Client: Which surface of my target, a cupin domain-containing protein from the Terrabacteria group, does this nanobody cover?

Target: MMFKKIIIPKEELQFRQDGFDNKYLINEGSRAIGLFAISKNQEIPAQISAQDVCFFIIEGNIEVMLDDKNFNMKEGELLLIPKQTAYTVKMIEDTKFLTVRM

Starting nanobody: QVQLVESGGGLVQPGGRLRLSCAASGFLFYGATMQWYRQSPGTERELVAAINASRDSTDYGDSVKGRFTISRDNAKTTVYLEMNSLKPEDTATYYCSAQLITPQYWGRGTQVTVSS

Predicted complex (target, then binder):
């Protein structure tokens, strides 16, 4: 429903007091574009995707933890995680980020 | 750990209505987009409806828009699908799903059959 409209991602979600939130711009099984707003110290438990995953930090700071390497990511940074790779995510600060699965 | 249990399926005549429920357990519910998918034999699963944790964002498959309504009760950790004006093409197994980044958590499904 958001085709042909300019989106300002950081304005699409607000931080929740009692959890986190997300909104999907595209969500078609094997491909998705998601927006997330997650408060400091929250964690996303282990995820493994059949698709490659892109993380892009809109604002804030996260740690993405793989089996063999951890990445600290800040605003404007992008990380590509290959398919079939388990990862966890921890919010170092209140963070808004975009994901792409393809 | 995470369990998703669907109920409310059954046999209904065209034009009828059903309400599906999905009882969830675990902390995942409060941070997840909750979804309903459906699958007929010989087809791929398709998204029917989705609702985010704050309930201010909903999405529907084109074929069900205006007829189905997704809702969630966060205190009861339950998601619902209200299905109205049911058609034979709505016949499928309906699955509840929880999605953080991926739709990784699934229920076992409940059958909905629309037949005269």
């Amino acid at each position: 429903m958001m085709f042909k409209k300019i989106i300002i991602p950081k304005e699409e979600l607000q931080f929740r007091q009692d959890g986190f939130d997300n909104k999907y711009l595209i969500n078609e099984g094997s491909r998705a574009i998601g927006l997330f707003a997650i408060s400091k110290n929250q964690e996303i438990p282990a995820q493994i995707s059949a698709q490659d995953v892109c993380f892009f930090i809109i604002e804030g700071n996260i740690e993405v933890m793989l089996d063999d390497k951890n990445f600290n990511m800040k605003e404007g940074e992008l990380l590509l995680i290959p398919k079939q790779t388990a990862y966890t995510v921890k919010m170092i600060e209140d963070t808004k980020f975009l994901t792409v699965r393809m | 750990q995470v369990q998703l249990v669907e109920s409310g399926g059954g046999l209904v005549q065209p034009g009828g209505r059903l309400r599906l429920s999905c009882a969830a357990s675990g902390f995942l519910f409060y941070g997840a987009t909750m979804q309903w998918y459906r699958q007929s034999p010989g087809t791929e699963r398709e998204l029917v409806a989705a609702i985010n944790a704050s309930r201010d964002s909903t999405d529907y498959g084109d074929s069900v828009k205006g007829r189905f309504t997704i809702s969630r009760d966060n205190a009861k950790t339950t998601v619902y699908l209200e299905m109205n004006s049911l058609k034979p093409e709505d016949t499928a197994t309906y699955y509840c799903s929880a999605q953080l980044i991926t739709p990784q958590y699934w229920g076992r499904g409940t059958q909905v059959t629309v037949s005269s």

Consultant: It covers a patch of strands rich in aromatic residues, along with the neighboring loops. Every structure and binding effect I describe is computed, not measured. Numbering is sequential along each chain, with no antibody scheme.

Client: In the binder, Thr33 hydrogen-bonds to target Asn22, while Leu100 rests against target Phe20, Ile44, Pro45 and Gln47. Is the T33D, L100F mutant worth synthesizing for tighter binding?

Consultant: No, it is predicted to bind far worse. No reliable pose emerges. A partly buried charge or an oversized ring could be responsible, but the two cannot be separated.

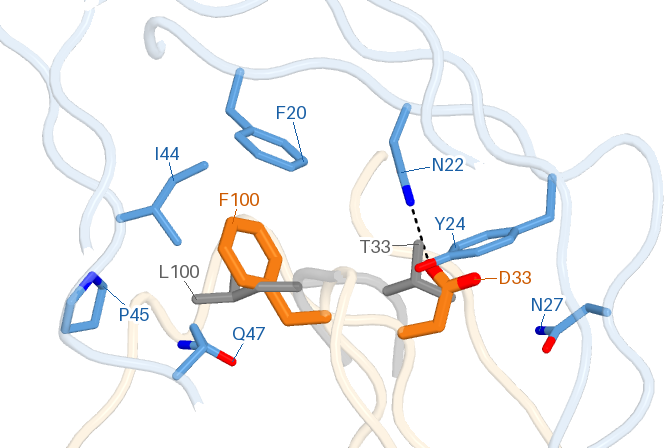
T33D and L100F near target Phe20, Asn22 and Pro45, with old side chains gray, new ones orange and target residues blue. The close-ups each come from a single predicted structure, whose polar contacts are dashed; the text goes by what most predictions agree on, which may be fewer bonds.

Client: Binder Tyr30 grazes target Arg16 and Phe20. Does Y30R, with T33D again replacing the partner of target Asn22, raise, lower or preserve binding?

Consultant: It lowers predicted binding sharply, and the placement is uncertain. The shared Asp33 becomes a suspect, though neither mutant isolates it.

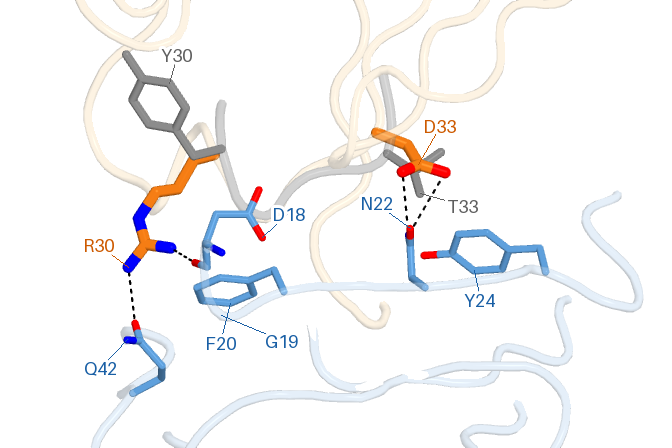
Y30R and T33D beside target Asp18, Phe20 and Asn22.

Client: Binder Ser54, in CDR2, hydrogen-bonds to target Asp21. Tell me what S54A does to affinity.

Consultant: It lowers the computed affinity. There is no dependable pose, but alanine lacks the hydroxyl, so this parent sequence may rely on that bond.

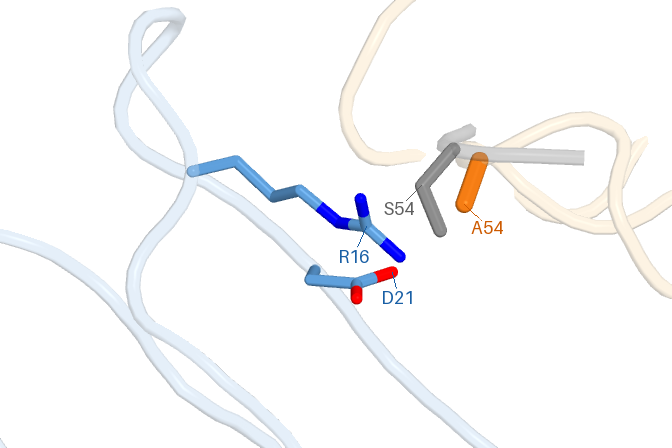
S54A beside target Arg16 and Asp21.

Client: Binder Gln104 hydrogen-bonds to the backbone of target Ala46 and Ile48. Is Q104D together with S54A worth making?

Consultant: No, expect weaker binding. The new contacts are unclear. Aspartate cannot donate hydrogen bonds as glutamine does, but S54A alone could account for the decline.

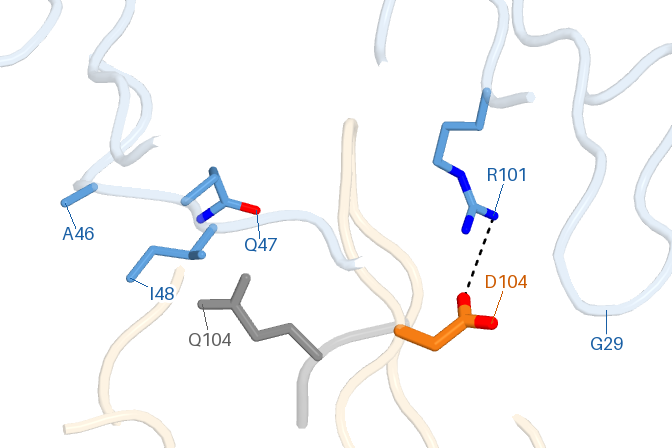
Q104D near target Ala46, Gln47 and Ile48.

Client: T33D with L100V changes the binder residues against target Asn22 and Pro45. Which way does binding move?

Consultant: Far down in the prediction, with no settled pose. Valine may fall short of leucine's contacts, although Asp33 again confounds the reading.

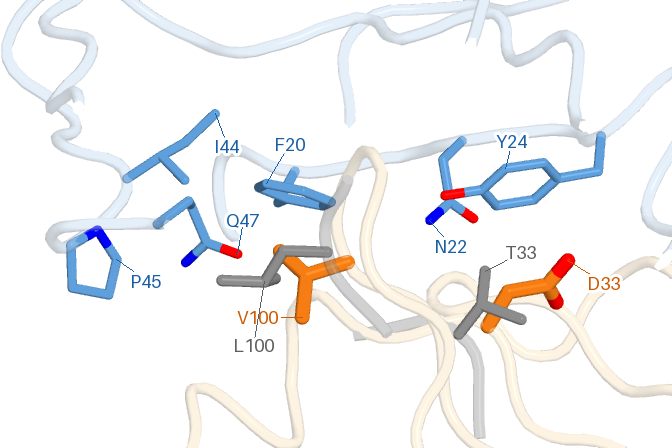
T33D and L100V near target Asn22, Ile44 and Pro45.

Client: Binder Asp56 lies near target Asp21. Binder Gln99 leans on target Tyr24 and hydrogen-bonds to it and Asn27. What do D56N and Q99M do to affinity?

Consultant: They raise predicted affinity, and both enter the parent sequence. Asn56 has no lasting contact, while Met99 still lies against target Tyr24. In the binder's framework, Gln35 and Leu47 now reach target Asn27, and Tyr37 meets target Gly29, though binder Ala53 loses its contacts. Relief of charge repulsion, the added framework contacts, or both may explain the gain.

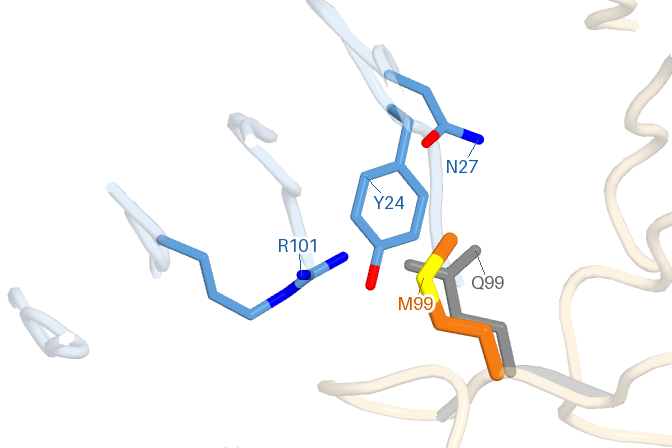
Q99M among target Tyr24, Asn27 and Arg101.

Client: Binder Tyr30 now bonds through its backbone to target Arg16, and binder Tyr105 skims target Pro45, Ala46 and Gln47. Should I synthesize Y30E with Y105V?

Consultant: No, modelled binding is much worse, without a trustworthy pose. Glutamate might be repelled by the acidic stretch around target Asp18, or losing either ring might matter.

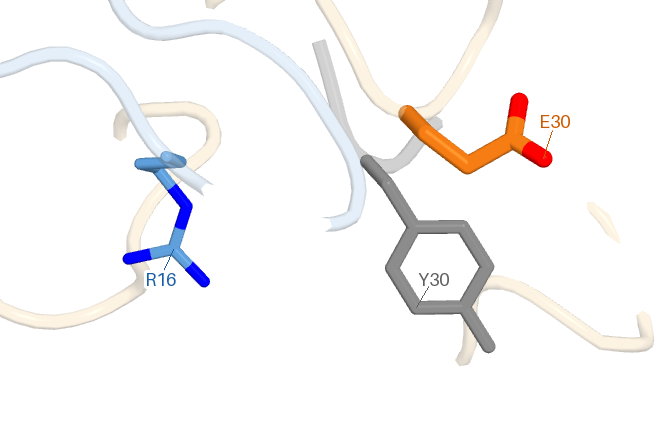
Y30E beside target Arg16.

Client: Binder Pro103, in CDR3, only brushes target Arg101. Does P103V raise, lower or preserve binding?

Consultant: It raises predicted binding greatly and joins the parent sequence. Val103 lies against target Gln47, and the backbones of both Val103 and binder Leu100 gain hydrogen bonds to that residue. Binder Ile101 picks up target Phe20, while binder Met99 moves from target Tyr24 to Arg101. Proline restricts the backbone and lacks an amide hydrogen, so replacing it plausibly lets CDR3 settle along the target loop.

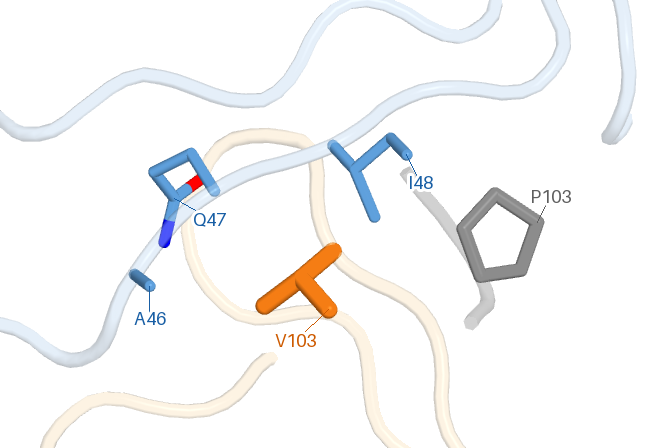
P103V near target Ala46, Gln47 and Ile48, with the old binder laid onto the new pose.

Client: Binder Gly31 hardly reaches target Phe20. What does G31M do to affinity?

Consultant: Computed affinity falls steeply. Met31 does meet Phe20, but binder Tyr37 and Leu47 lose their hold on target Gly29 and Asn27. The added bulk may tip the framework away.

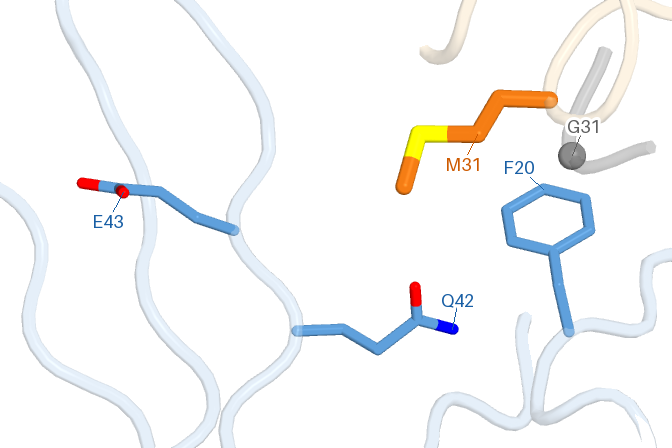
G31M near target Phe20, Gln42 and Glu43.

Client: Binder Ser54 bonds to target Asp21 through both side chain and backbone, and binder Val103 holds target Gln47. Is S54G with V103A worth synthesizing?

Consultant: No, it is expected to bind far worse. Ala103 keeps the Gln47 contacts, while the Gly54 backbone bonds to target Arg16. Binder Arg55 gains a salt bridge with target Asp21, but framework contacts with target Asn27 and Gly29 disappear. That rearrangement may cost more than it returns.

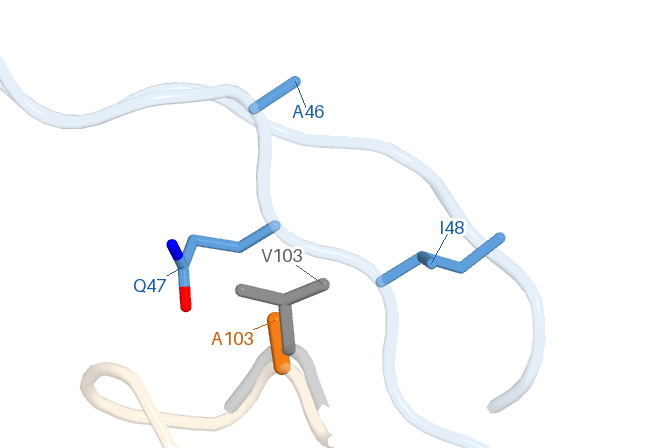
V103A beside target Ala46, Gln47 and Ile48.

Client: Binder Gly31 sits by target Phe20, and binder Met99 rests on target Arg101. Do G31F and M99T strengthen, weaken or preserve binding?

Consultant: They weaken predicted binding severely, leaving no credible pose. Crowding at position 31 would fit the G31M result, though threonine may also be too short to reach the arginine.

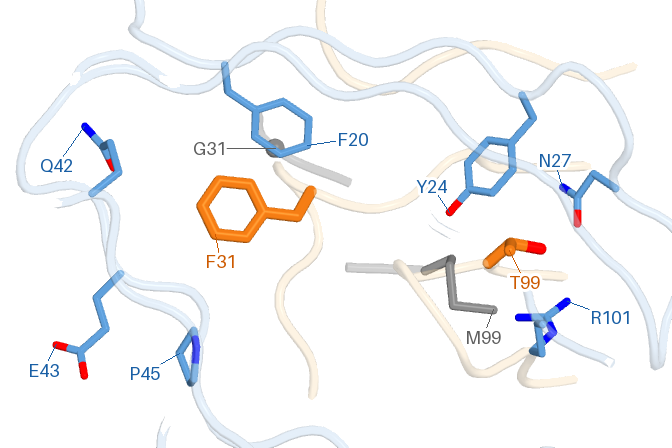
G31F and M99T near target Phe20, Tyr24 and Arg101.

Client: Binder Asp59 lightly touches target Tyr24 and Asn27. Binder Thr102 hydrogen-bonds to target Gln47 and Tyr87 and nestles against Val53 and Arg101. What happens to affinity with D59Q and T102M?

Consultant: Modelled affinity drops a long way, and the geometry is unresolved. I suspect the swap of a small hydrogen-bonding threonine for a long nonpolar chain, but D59Q could contribute.

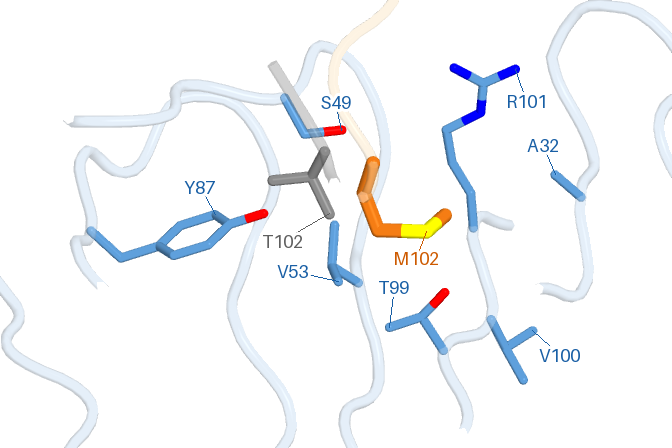
T102M among target Val53, Tyr87 and Arg101.

Client: Binder Tyr30 now grazes target Asp18 and Phe20, and binder Ser54 still bonds to target Asp21. Is Y30M with S54A worth making?

Consultant: Yes, it is predicted to bind better, and both mutations pass into the parent sequence. Met30 lies against target Asp18 and forms a backbone-to-backbone hydrogen bond with Phe20, while Ala54 only skims target Arg16 and Asp21. Since S54A alone hurts the starting sequence, the new CDR1 contacts may compensate for it, but the background differs and neither mutation is isolated here.

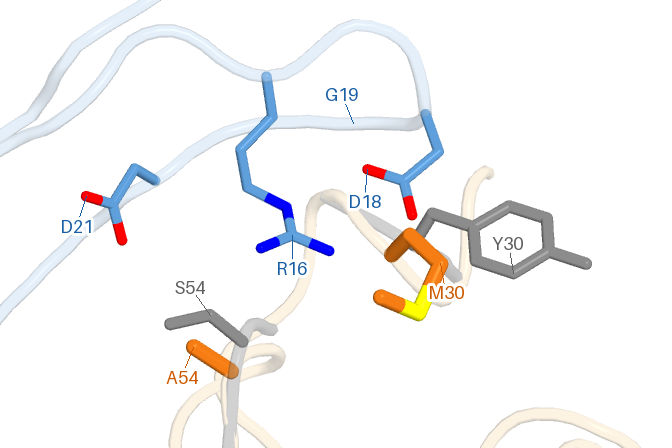
Y30M and S54A near target Arg16, Asp18 and Asp21.

Client: Binder Asp59 now rests against target Asn27. Does D59N raise, lower or preserve binding?

Consultant: It roughly preserves predicted binding, so the parent sequence keeps aspartate. Asn59 makes the same contact, suggesting that the charge matters little here.

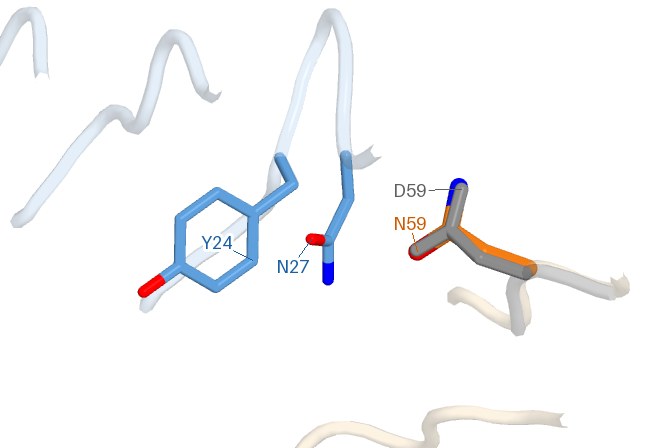
D59N beside target Tyr24 and Asn27.

Client: Binder Gly31 brushes target Gly19 and Phe20, while binder Thr33 bonds to target Asn22 and leans on Tyr24. What does G31M with T33D do to affinity?

Consultant: It lowers computed affinity. Asp33 keeps both contacts and Met31 reaches target Phe20, but the pose shifts and binder Leu28 and Met30 lose their grip on that target loop. Bulk at position 31 may again displace useful contacts, though the aspartate's share is unknown.

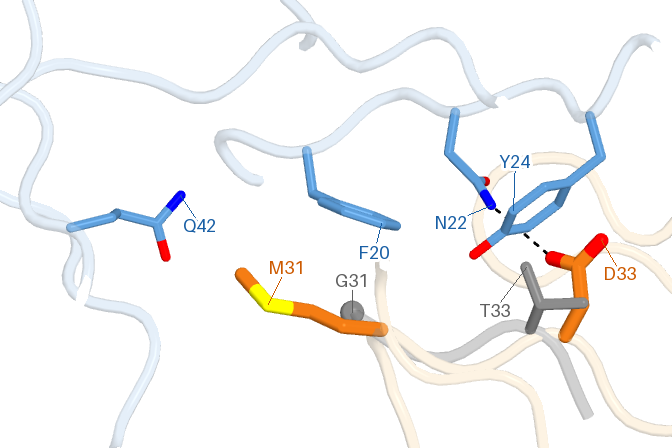
G31M and T33D near target Phe20, Asn22 and Tyr24.

Client: Binder Leu100 contacts target Pro45 and Gln47, and binder Ile101 sits among target Phe20, Phe36, Ile38, Ile44, Phe55 and Phe97. Is L100Y with I101V worth synthesizing?

Consultant: No, predicted binding is worse. Tyr100 keeps leucine's contacts and adds target Phe20, but Val101 no longer reaches target Phe36, Ile38 or Ile44. An underfilled hydrophobic pocket is a likely cause, although the tyrosine may play a part.

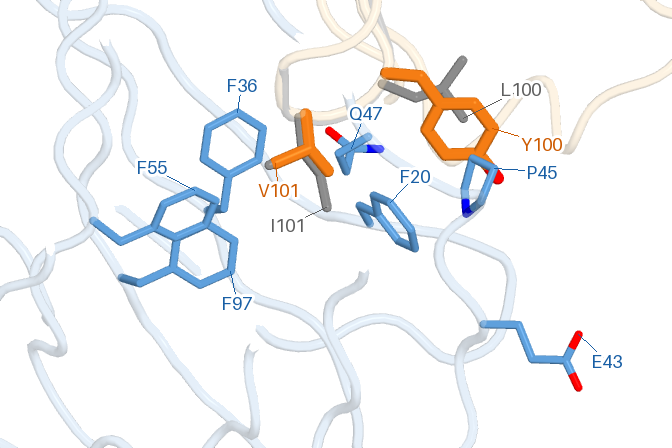
L100Y and I101V among target Phe20, Phe36, Pro45 and Phe55.

Client: Binder Ile101 fills that pocket, while binder Tyr105 just reaches target Pro45. Do I101W and Y105L raise, lower or preserve binding?

Consultant: They lower modelled binding greatly. Trp101 extends to target Val89 and Met91 and hydrogen-bonds to Tyr87, while Leu105 has no persistent contact. The framework loses contacts with target Asn27, Glu28 and Gly29, so accommodating the large ring may unseat the rest of the binder. An effect of Y105L cannot be excluded.

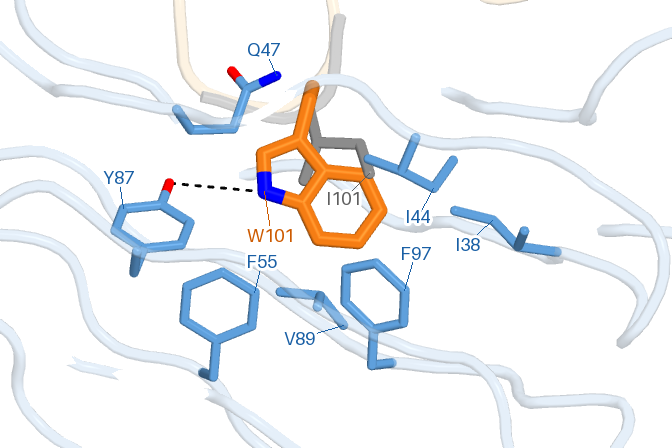
I101W among target Ile38, Phe55, Tyr87 and Phe97.

Client: Which design comes out best overall?

Consultant: The one carrying Y30M, S54A, D56N, Q99M and P103V. It is predicted to bind far better than the start, with a confidently modelled interface.

Final nanobody: QVQLVESGGGLVQPGGRLRLSCAASGFLFMGATMQWYRQSPGTERELVAAINAARNSTDYGDSVKGRFTISRDNAKTTVYLEMNSLKPEDTATYYCSAMLITVQYWGRGTQVTVSS

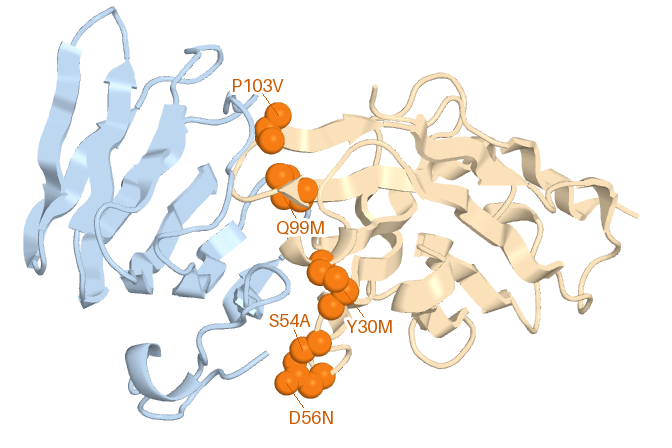
The final complex, with the target pale blue, the binder pale orange and the side chains that differ from the start as orange spheres.

Client: What does this target want from a binder?

Consultant: The predictions favor an interface centered on CDR3. Binder Ile101 fills the hydrophobic pocket, and the small polar Thr102 bonds to target Gln47 and Tyr87. Flanking them, Leu100 and Val103 offer backbone bonds to target Gln47, with valine clearly preferred to proline at 103.

Elsewhere in the binder, they favor methionine at 30 and 99 and a neutral residue at 56, though each comes from a paired change. Keep Gly31 small, Thr33 uncharged, and framework Tyr37 and Leu47 against the target stretch from Asn27 to Gly29.

They argue against bulk at 31 and, less certainly, against charge at 30 or 33, resizing 101 or lengthening 102. A new local contact is best avoided when it costs the framework its hold on the target.